# Side-chain substitutions in a minibinder against a UPF0102 protein

The target was the UPF0102 protein SAMN04487830_10365 from Eubacteriales.

Target sequence: MNSRKQGNDFEKLAANFLKTQGMTILKLNFYCKMGEVDIIAKDEEYLVFVEVKYRKSSAKGSGFEAVNFNKMRKISRVADYYMFSHHYSGDTNVRFDVVVIEEGHLKHLKNAFEYIPVC

Starting binder sequence: DEEDEELRALSEPEIRTVRIPTPDGSTEYDVEVQILGGFIVDLRVNGEPVNITPDSRRPSYNPPERQAELRRQGRPVLSDTELLEAARRALQ

Structure prediction before any mutation:
Amino acid sequence: MNSRKQGNDFEKLAANFLKTQGMTILKLNFYCKMGEVDIIAKDEEYLVFVEVKYRKSSAKGSGFEAVNFNKMRKISRVADYYMFSHHYSGDTNVRFDVVVIEEGHLKHLKNAFEYIPVC
Amino acid sequence: DEEDEELRALSEPEIRTVRIPTPDGSTEYDVEVQILGGFIVDLRVNGEPVNITPDSRRPSYNPPERQAELRRQGRPVLSDTELLEAARRALQ
């Protein structure tokens, strides 16, 4: 089994988990000229951009590794592109979440990082 | 086909109840475990969520100050992390 198929299964697992939490999945594996994001979803009034991470059990301790700044910036630009191309208003509430899949369990970090504005 | 069967397994949560003793063995937690695709995705004790995700915005079921107070009273409890670990072992 190639690693690409396994990665897609974890993203589908994360999406299905989010659905069980009452979220609506809008896109899986969204790609655009600004970058990519693993899941775009809606949670009540929030448009949510989700990064999915898989890790073998924590060799480096239990702390969740934050998404690095360059990735945060790229996902923020993807959010800008998605919202513009789908006609979301500037008043739209946006949230950036992370789902971490570790051996044996799944963790969902709501509001894991802040939008990175264009300077 | 095989991919469709895998997708169904990833989409249908299973709920199990496990009994986990308190540290002194005087009573047990009745823990509801939600499992999706073989992964624990939720834990609840008497309907109250156990925080299986370190997140400053989610309250712990057994926060550190409560753990310390109960231990001082001779009534120790498991932390949220310890409850997750015990539930994982109970499901093996």

All structures and effects on binding described here were computed, and none was measured in an experiment.

## 1. Positions 39, 57 and 66

The first mutant of the binder had leucine in place of Phe39 (third strand), glutamate in place of Arg57 (a loop) and leucine in place of Arg66 (second helix). Its predicted affinity was lower than that of the starting design. Neither could be placed reliably on the target, so no contacts explained the difference.

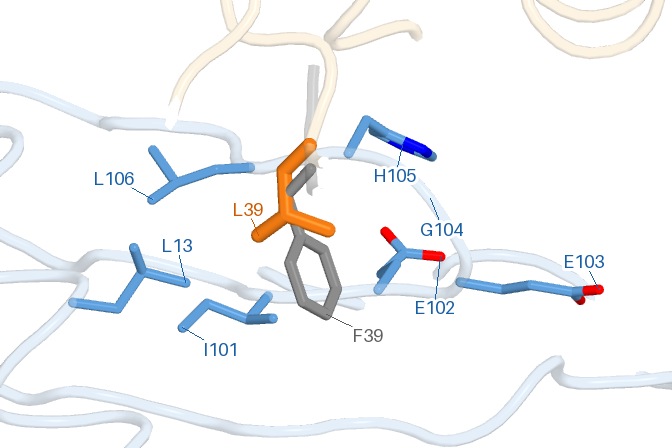
Leucine in place of Phe39 near target Leu13 and Ile101 to Leu106, with the old side chain gray, the new one orange and target residues blue. Each close-up shows one of several predicted models, with close polar atoms joined by dashes; the text goes by what most predictions agree on, which may be fewer bonds.

## 2. Positions 10, 41 and 55

With methionine in place of Leu10 (first helix), proline in place of Val41 (third strand) and glutamate in place of Asp55 (a loop), the binder was less likely to bind, by the model. Its placement again remained uncertain. Proline lacks an amide hydrogen and may have disturbed the strand, but the starting design offered no contacts for comparison.

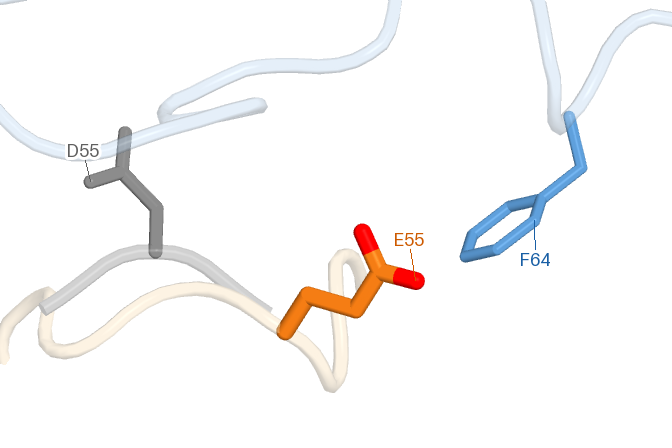
Glutamate in place of Asp55 near target Phe64, with the old binder laid onto the new pose.

## 3. Positions 6, 10 and 39

Arginine in place of Glu6 in the first helix, methionine in place of Leu10 and tyrosine in place of Phe39 were together computed to be favorable. A defined complex emerged, and this mutant became the best design so far.

Arg6 formed a salt bridge with target Asp9, which the original glutamate would have repelled, although it also lay near the target's positive Lys5. Met10 rested against target Asp9 and Lys12, with a backbone hydrogen bond to Asn16. Tyr39 lay against target Phe10, Leu13, Ile101, Gly104 and His105, a largely nonpolar patch suited to an aromatic ring. The gain could not be assigned to any one substitution.

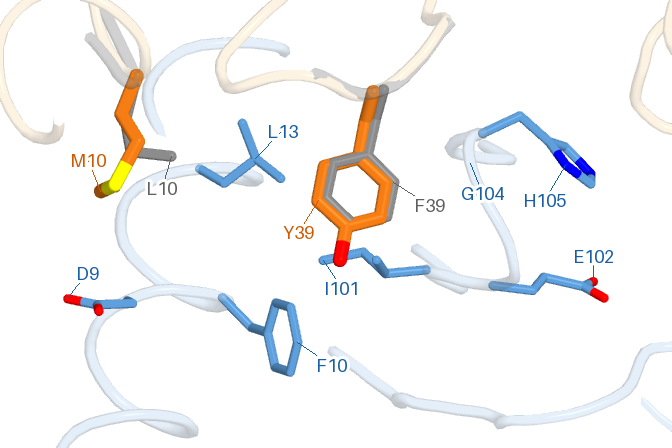
Tyrosine in place of Phe39 and methionine in place of Leu10, with target Asp9, Phe10, Leu13, Ile101 and His105.

## 4. Positions 3, 10 and 39

Predicted affinity fell sharply with serine in place of Glu3 (first helix), leucine in place of Met10 and aspartate in place of Tyr39. The binder no longer settled into a reliable position. Glu3 had made no lasting contact, and leucine preserved the hydrophobic character of methionine. The likeliest cause was therefore Asp39, which brought a short, charged side chain to the patch the ring had covered.

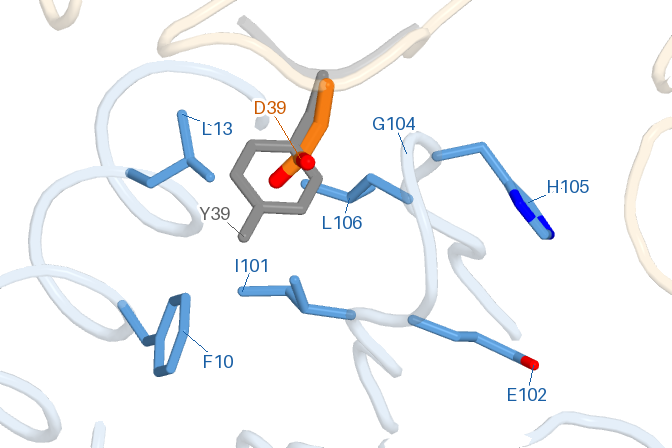
Aspartate in place of Tyr39, laid onto the earlier pose, near target Phe10, Leu13, Ile101 and His105.

## 5. Positions 10, 13 and 54

This mutant carried leucine in place of Met10, threonine in place of Pro13 (first strand) and glycine in place of Pro54 (a loop). Its predicted affinity was much higher, making it the best design so far.

Leu10 kept the contact with target Asp9 and the backbone bond to Asn16. Pro13 had rested on target Thr20 and Pro54 had grazed Lys107, but neither replacement made steady contact. Elsewhere, binder Arg57 gained hydrogen bonds to the backbone of target Lys110 and Asn111, while binder Tyr39 and Thr53 lost contact with target Phe10 and Leu109, respectively. Removing rigid prolines may have let the loop adjust and brought Arg57 into reach.

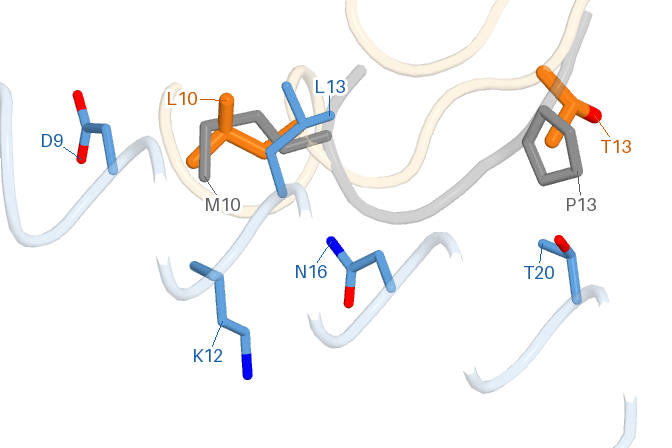
Leucine in place of Met10 and threonine in place of Pro13, with target Asp9, Lys12, Leu13, Asn16 and Thr20.

## 6. Positions 36, 39 and 84

Tryptophan in place of Leu36 (second strand), isoleucine in place of Tyr39 and methionine in place of Leu84 (third helix) made the binder far less likely to bind, by the model. No dependable complex remained. Leu36 had fitted against target Leu13, Asn16 and Phe17, where tryptophan may have been too bulky. Isoleucine probably could not cover the same surface as the Tyr39 ring, and the contact of Leu84 with target His105 was also at stake.

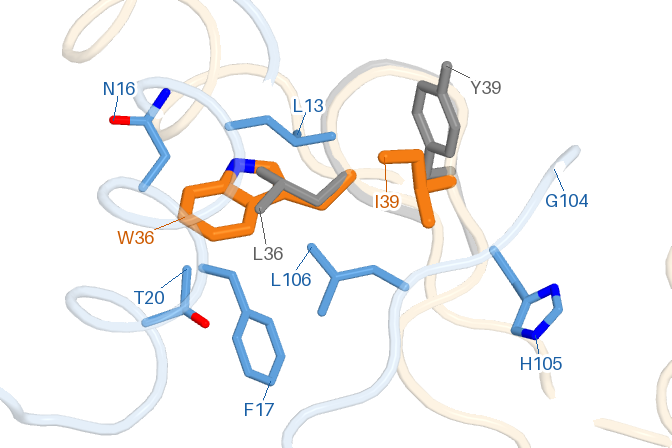
Isoleucine in place of Tyr39 and tryptophan in place of Leu36, laid onto the earlier pose, near target Leu13, Phe17 and His105.

## 7. Positions 6, 40 and 57

The combination of serine in place of Arg6, valine in place of Ile40 (third strand) and aspartate in place of Arg57 was computed to be strongly unfavorable. The binder's position became uncertain. Serine could not form the salt bridge with target Asp9, and aspartate could not donate arginine's hydrogen bonds. Ile40 had touched target His105 and bonded backbone to backbone with Gly104 and Leu106, a pairing that valine could in principle have kept.

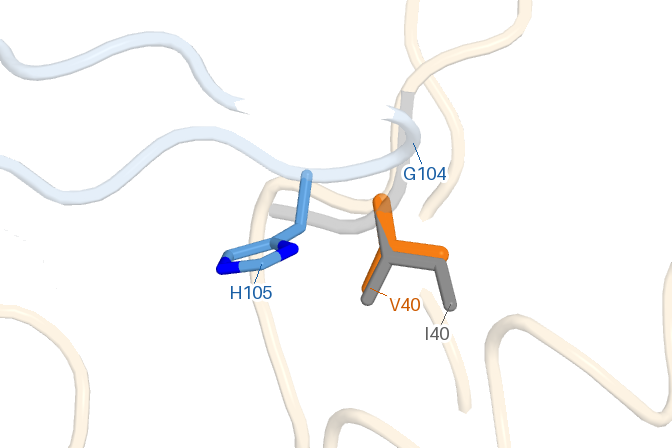
Valine in place of Ile40, beside target Gly104 and His105.

## 8. Positions 10, 36 and 57

Glutamine was put in place of Leu10, histidine in place of Leu36 and tyrosine in place of Arg57. Predicted affinity fell steeply, and the model found no convincing complex. Both leucines had lain along the target's helix, where more polar groups would probably be costlier to bury. Tyrosine also lacked the guanidinium group with which Arg57 had reached the target backbone.

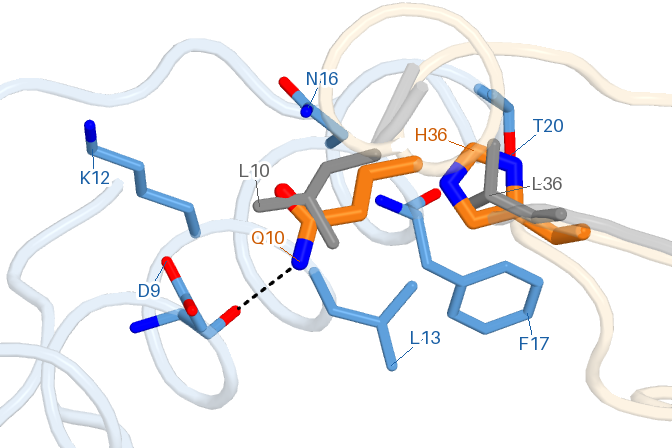
Histidine in place of Leu36 and glutamine in place of Leu10, with target Asp9, Leu13, Asn16 and Phe17.

## 9. Positions 36, 58 and 85

A mutant with alanine in place of Leu36, methionine in place of Arg58 (a loop) and serine in place of Glu85 (third helix) had much lower predicted affinity. It could not be placed with confidence. Arg58 had only brushed target His108 and Glu85 had made no steady contact, so suspicion fell on Ala36, probably too small to cover target Leu13 and Phe17.

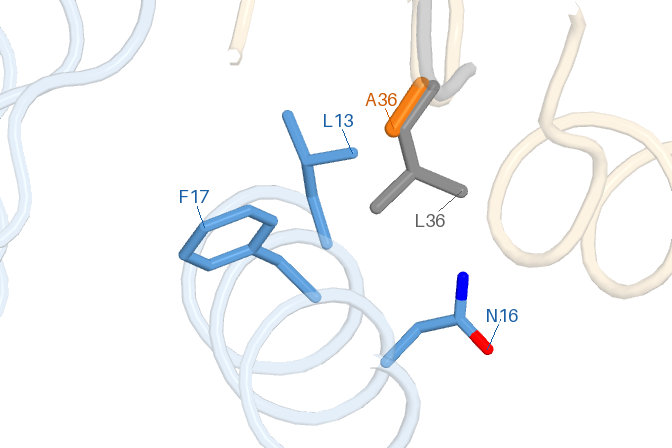
Alanine in place of Leu36, facing target Leu13, Asn16 and Phe17.

## 10. Positions 11, 57 and 58

By the model, binding was far less likely with proline in place of Ser11 (first helix), glutamate in place of Arg57 and leucine in place of Arg58. The defined binding mode disappeared. Ser11 and Arg58 had only skimmed target Asn16 and His108, respectively, though proline could have distorted the binder's helix. Glutamate, a hydrogen-bond acceptor, was a poor partner for the backbone carbonyls that Arg57 had presumably engaged.

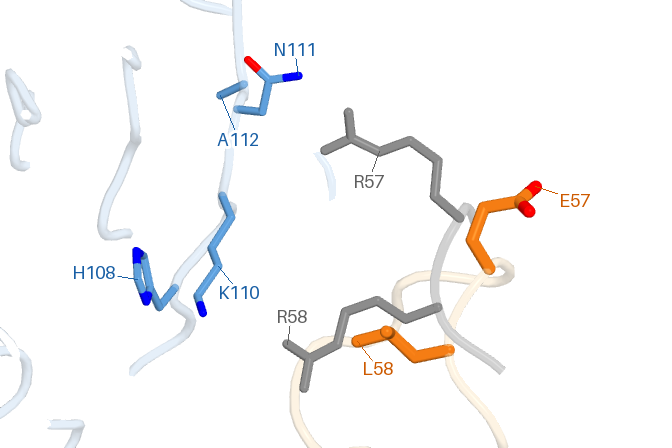
Glutamate in place of Arg57 and leucine in place of Arg58, near target His108 and Lys110 to Ala112.

## 11. Positions 36, 40 and 52

Isoleucine went in place of Leu36, leucine in place of Ile40 and leucine in place of Ile52 (a loop). Predicted affinity was much lower. Leu40 kept the backbone pairing, and Leu52 still grazed target Leu106 and Lys107. Ile36, however, met target Phe17 and Thr20, giving up Leu13 and Asn16. New contacts from binder Thr53 to target Leu109 and from binder Arg88 to target His105 did not compensate. Since all these substitutions exchanged isomers, shape appeared to matter as well as hydrophobicity.

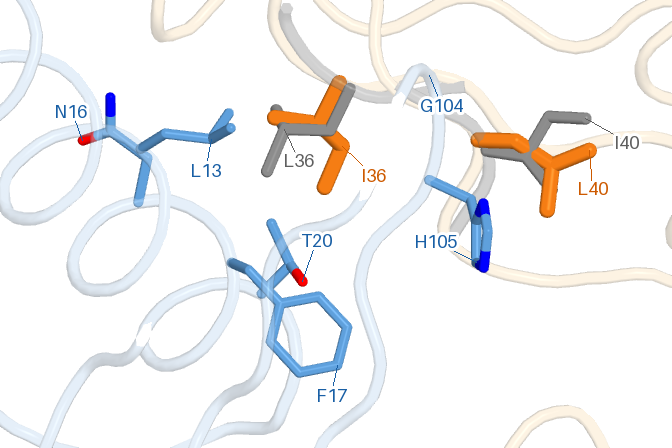
Isoleucine in place of Leu36 and leucine in place of Ile40, with target Leu13, Asn16, Phe17, Thr20 and His105.

## 12. Positions 37, 52 and 82

Methionine in place of Gly37 (a loop), serine in place of Ile52 and threonine in place of Glu82 (third helix) were computed to be very unfavorable as a set. Met37 pressed against target Leu13, which glycine had hardly reached, while Ser52 and Thr82 made no steady contact. The binder shifted, perhaps to accommodate the methionine. Its Arg6 and Leu10 moved toward target Thr20, giving up the salt bridge to Asp9 and the backbone bond to Asn16.

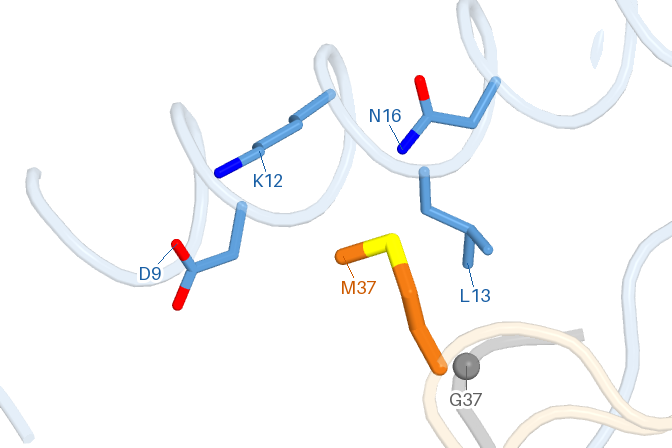
Methionine in place of Gly37, near target Asp9, Lys12, Leu13 and Asn16.

## 13. Positions 10, 36 and 88

The binder received threonine in place of Leu10, lysine in place of Leu36 and lysine in place of Arg88 (third helix). Predicted affinity fell a long way, and no trustworthy placement was found. Arg88 had only skirted target Glu103 and Gly104. More plausibly, the charge of Lys36 was unwelcome beside target Leu13 and Phe17, and threonine, a weaker helix former, replaced Leu10 poorly.

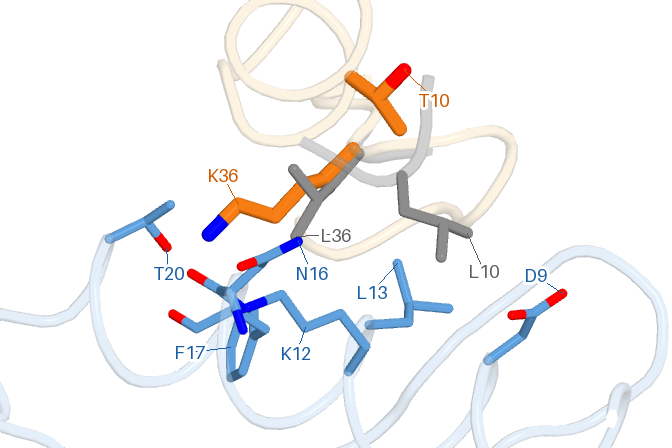
Lysine in place of Leu36 and threonine in place of Leu10, laid onto the earlier pose, near target Asp9, Leu13, Asn16 and Phe17.

## 14. Positions 6, 39 and 84

With lysine in place of Arg6, histidine in place of Tyr39 and methionine in place of Leu84, the mutant was much less likely to bind, by the model. Lys6 preserved the salt bridge to target Asp9, and Met84 still touched target His105. Binder Glu3 even gained a salt bridge to target Lys5, and binder Ser11 a hydrogen bond to target Asn16. The smaller, more polar His39 ring no longer reached target Ile101, although this hardly explained so large a loss.

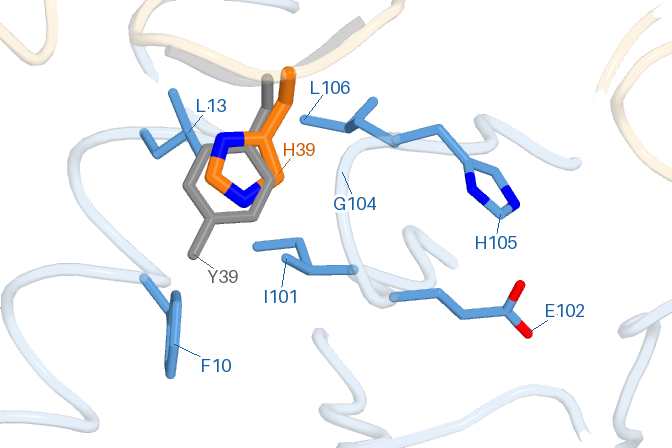
Histidine in place of Tyr39, with target Phe10, Leu13, Ile101, Gly104 and His105.

## 15. Positions 53, 84 and 88

Serine in place of Thr53 (a loop), serine in place of Leu84 and tyrosine in place of Arg88 were introduced together. Predicted affinity rose, and the mutant became the best design so far.

Ser84 kept the contact with target His105 and added a backbone hydrogen bond to it. Tyr88 lay across target Glu103, Gly104 and His105, an area arginine had scarcely touched. The small serine may have made room for the ring one helical turn away. Ser53 only brushed target Lys107 to Leu109, whereas threonine had rested on Lys107. Binder Asp55 gained contact with target Leu109, and binder Tyr39 exchanged target His105 for Phe10.

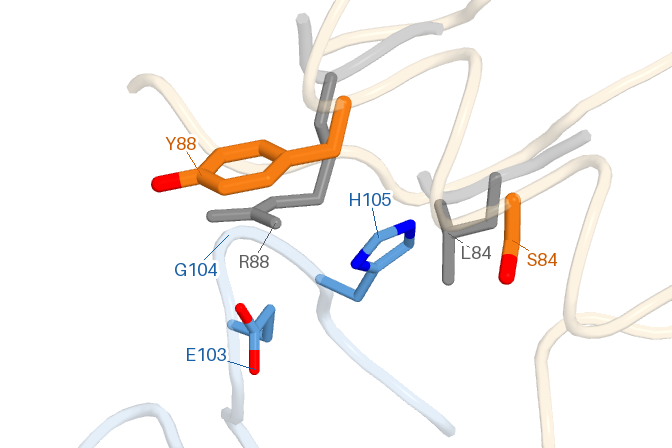
Tyrosine in place of Arg88 and serine in place of Leu84, beside target Glu103, Gly104 and His105.

## 16. Positions 6, 39 and 40

Predicted affinity was far lower with glutamate in place of Arg6, leucine in place of Tyr39 and tyrosine in place of Ile40. The complex was no longer well defined. Glutamate would have faced the like charge of target Asp9, and leucine offered the nonpolar patch less surface than the ring had. Tyr40 may also have crowded target His105 beside the paired backbones.

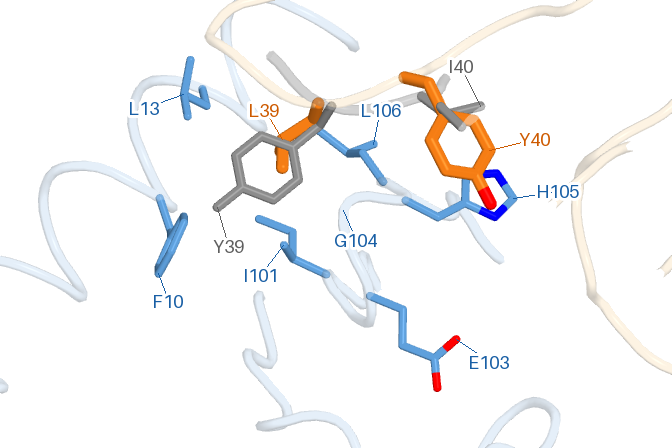
Leucine in place of Tyr39 and tyrosine in place of Ile40, with target Phe10, Leu13, Ile101 and Glu103 to Leu106.

## 17. Positions 6, 7 and 41

Glycine in place of Arg6, isoleucine in place of Leu7 (first helix) and alanine in place of Val41 were computed to be unfavorable. Gly6 lost the salt bridge to target Asp9. Ala41 still touched target Phe17 but, unlike valine, fell short of Leu106, which binder Leu36 and Tyr39 now contacted. Ile7 met target Lys12 more closely than leucine had. The binder stayed docked, suggesting that the salt bridge was helpful but not indispensable.

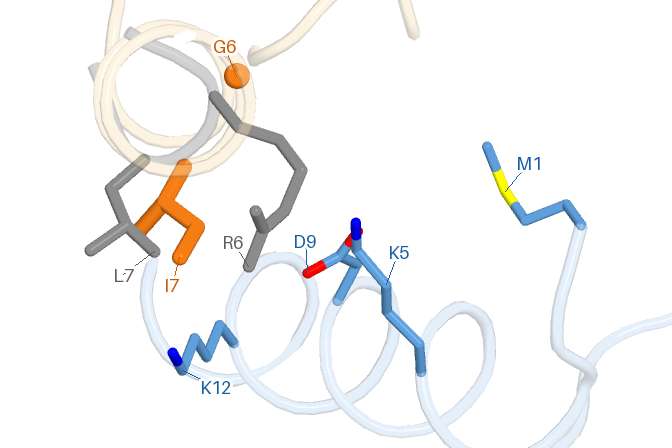
Glycine in place of Arg6 and isoleucine in place of Leu7, near target Met1, Lys5, Asp9 and Lys12.

## 18. Positions 6, 7 and 40

This mutant had histidine in place of Arg6, alanine in place of Leu7 and valine in place of Ile40. Its predicted affinity fell greatly. His6 made a hydrogen bond to target Asp9 instead of a salt bridge, Ala7 lost the slight contact with target Lys12, and Val40 kept the backbone pairing.

The binder also shifted. Its Asp55 left target Leu109, and its Arg57 traded the bonds to target Lys110 and Asn111 for a backbone bond to target Arg55. New contacts from binder Ile52 to target Lys107 and Leu109 evidently did not make up the difference.

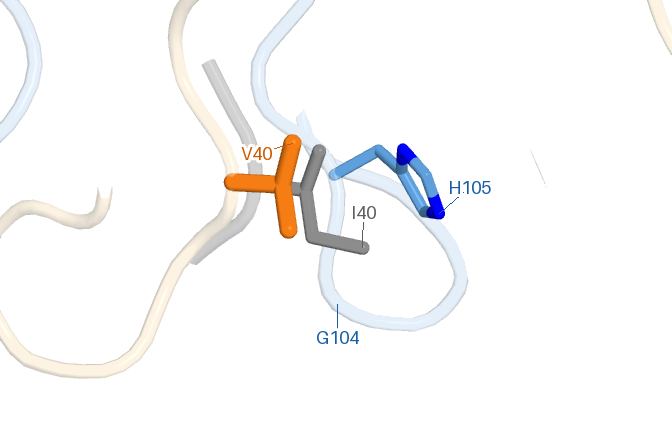
Valine in place of Ile40, next to target Gly104 and His105.

## The resulting design

Mutant 15 was the best design overall, with a confidently modelled interface and much higher predicted affinity than the start. It carried Arg6 and Tyr39 from mutant 3 and Thr13 and Gly54 from mutant 5, along with its own Ser53, Ser84 and Tyr88. Position 10 had returned to leucine.

Final binder sequence: DEEDERLRALSETEIRTVRIPTPDGSTEYDVEVQILGGYIVDLRVNGEPVNISGDSRRPSYNPPERQAELRRQGRPVLSDTELSEAAYRALQ

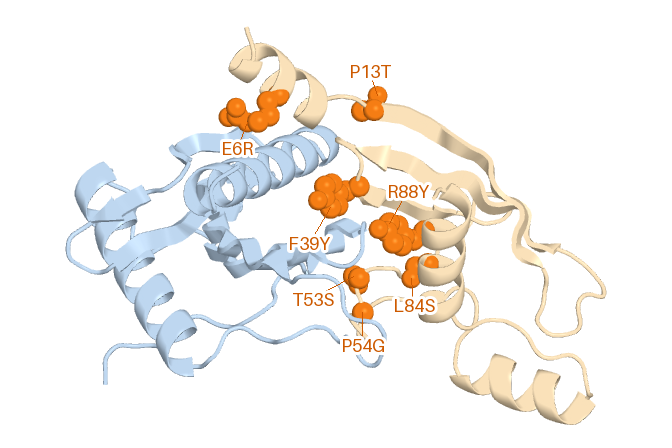
The final complex, with the target pale blue, the binder pale orange and side chains that differ from the start as orange spheres.

## What the target wants from a binder

The predictions favored a closely fitted hydrophobic center, although substitutions always came in groups and individual preferences remained inferences. Binder Leu36 covered target Leu13, Asn16 and Phe17, and every mutant that replaced it fared much worse. Tyr39 supplied a large ring for target Phe10, Leu13 and Ile101, while Val41 bridged target Phe17 and Leu106. Ile40 paired its backbone with target Gly104 and Leu106, and no replacement improved on it.

Around this center, the predictions favored arginine at binder position 6 for target Asp9, leucine or methionine at 10 against the target's helix, and arginine at 57 for the backbone of target Lys110 and Asn111. They also favored a small residue at 84 with an aromatic one at 88 beside target His105, and a loop with glycine at 54 that let binder Asp55 rest on target Leu109.

The predictions argued against acidic residues at binder positions 6, 39 and 57, any change of size, shape or polarity at 36, and smaller side chains at 39. Added bulk at 37 or 40 and proline at 11 or 41 also appeared only in mutants with lower predicted affinity.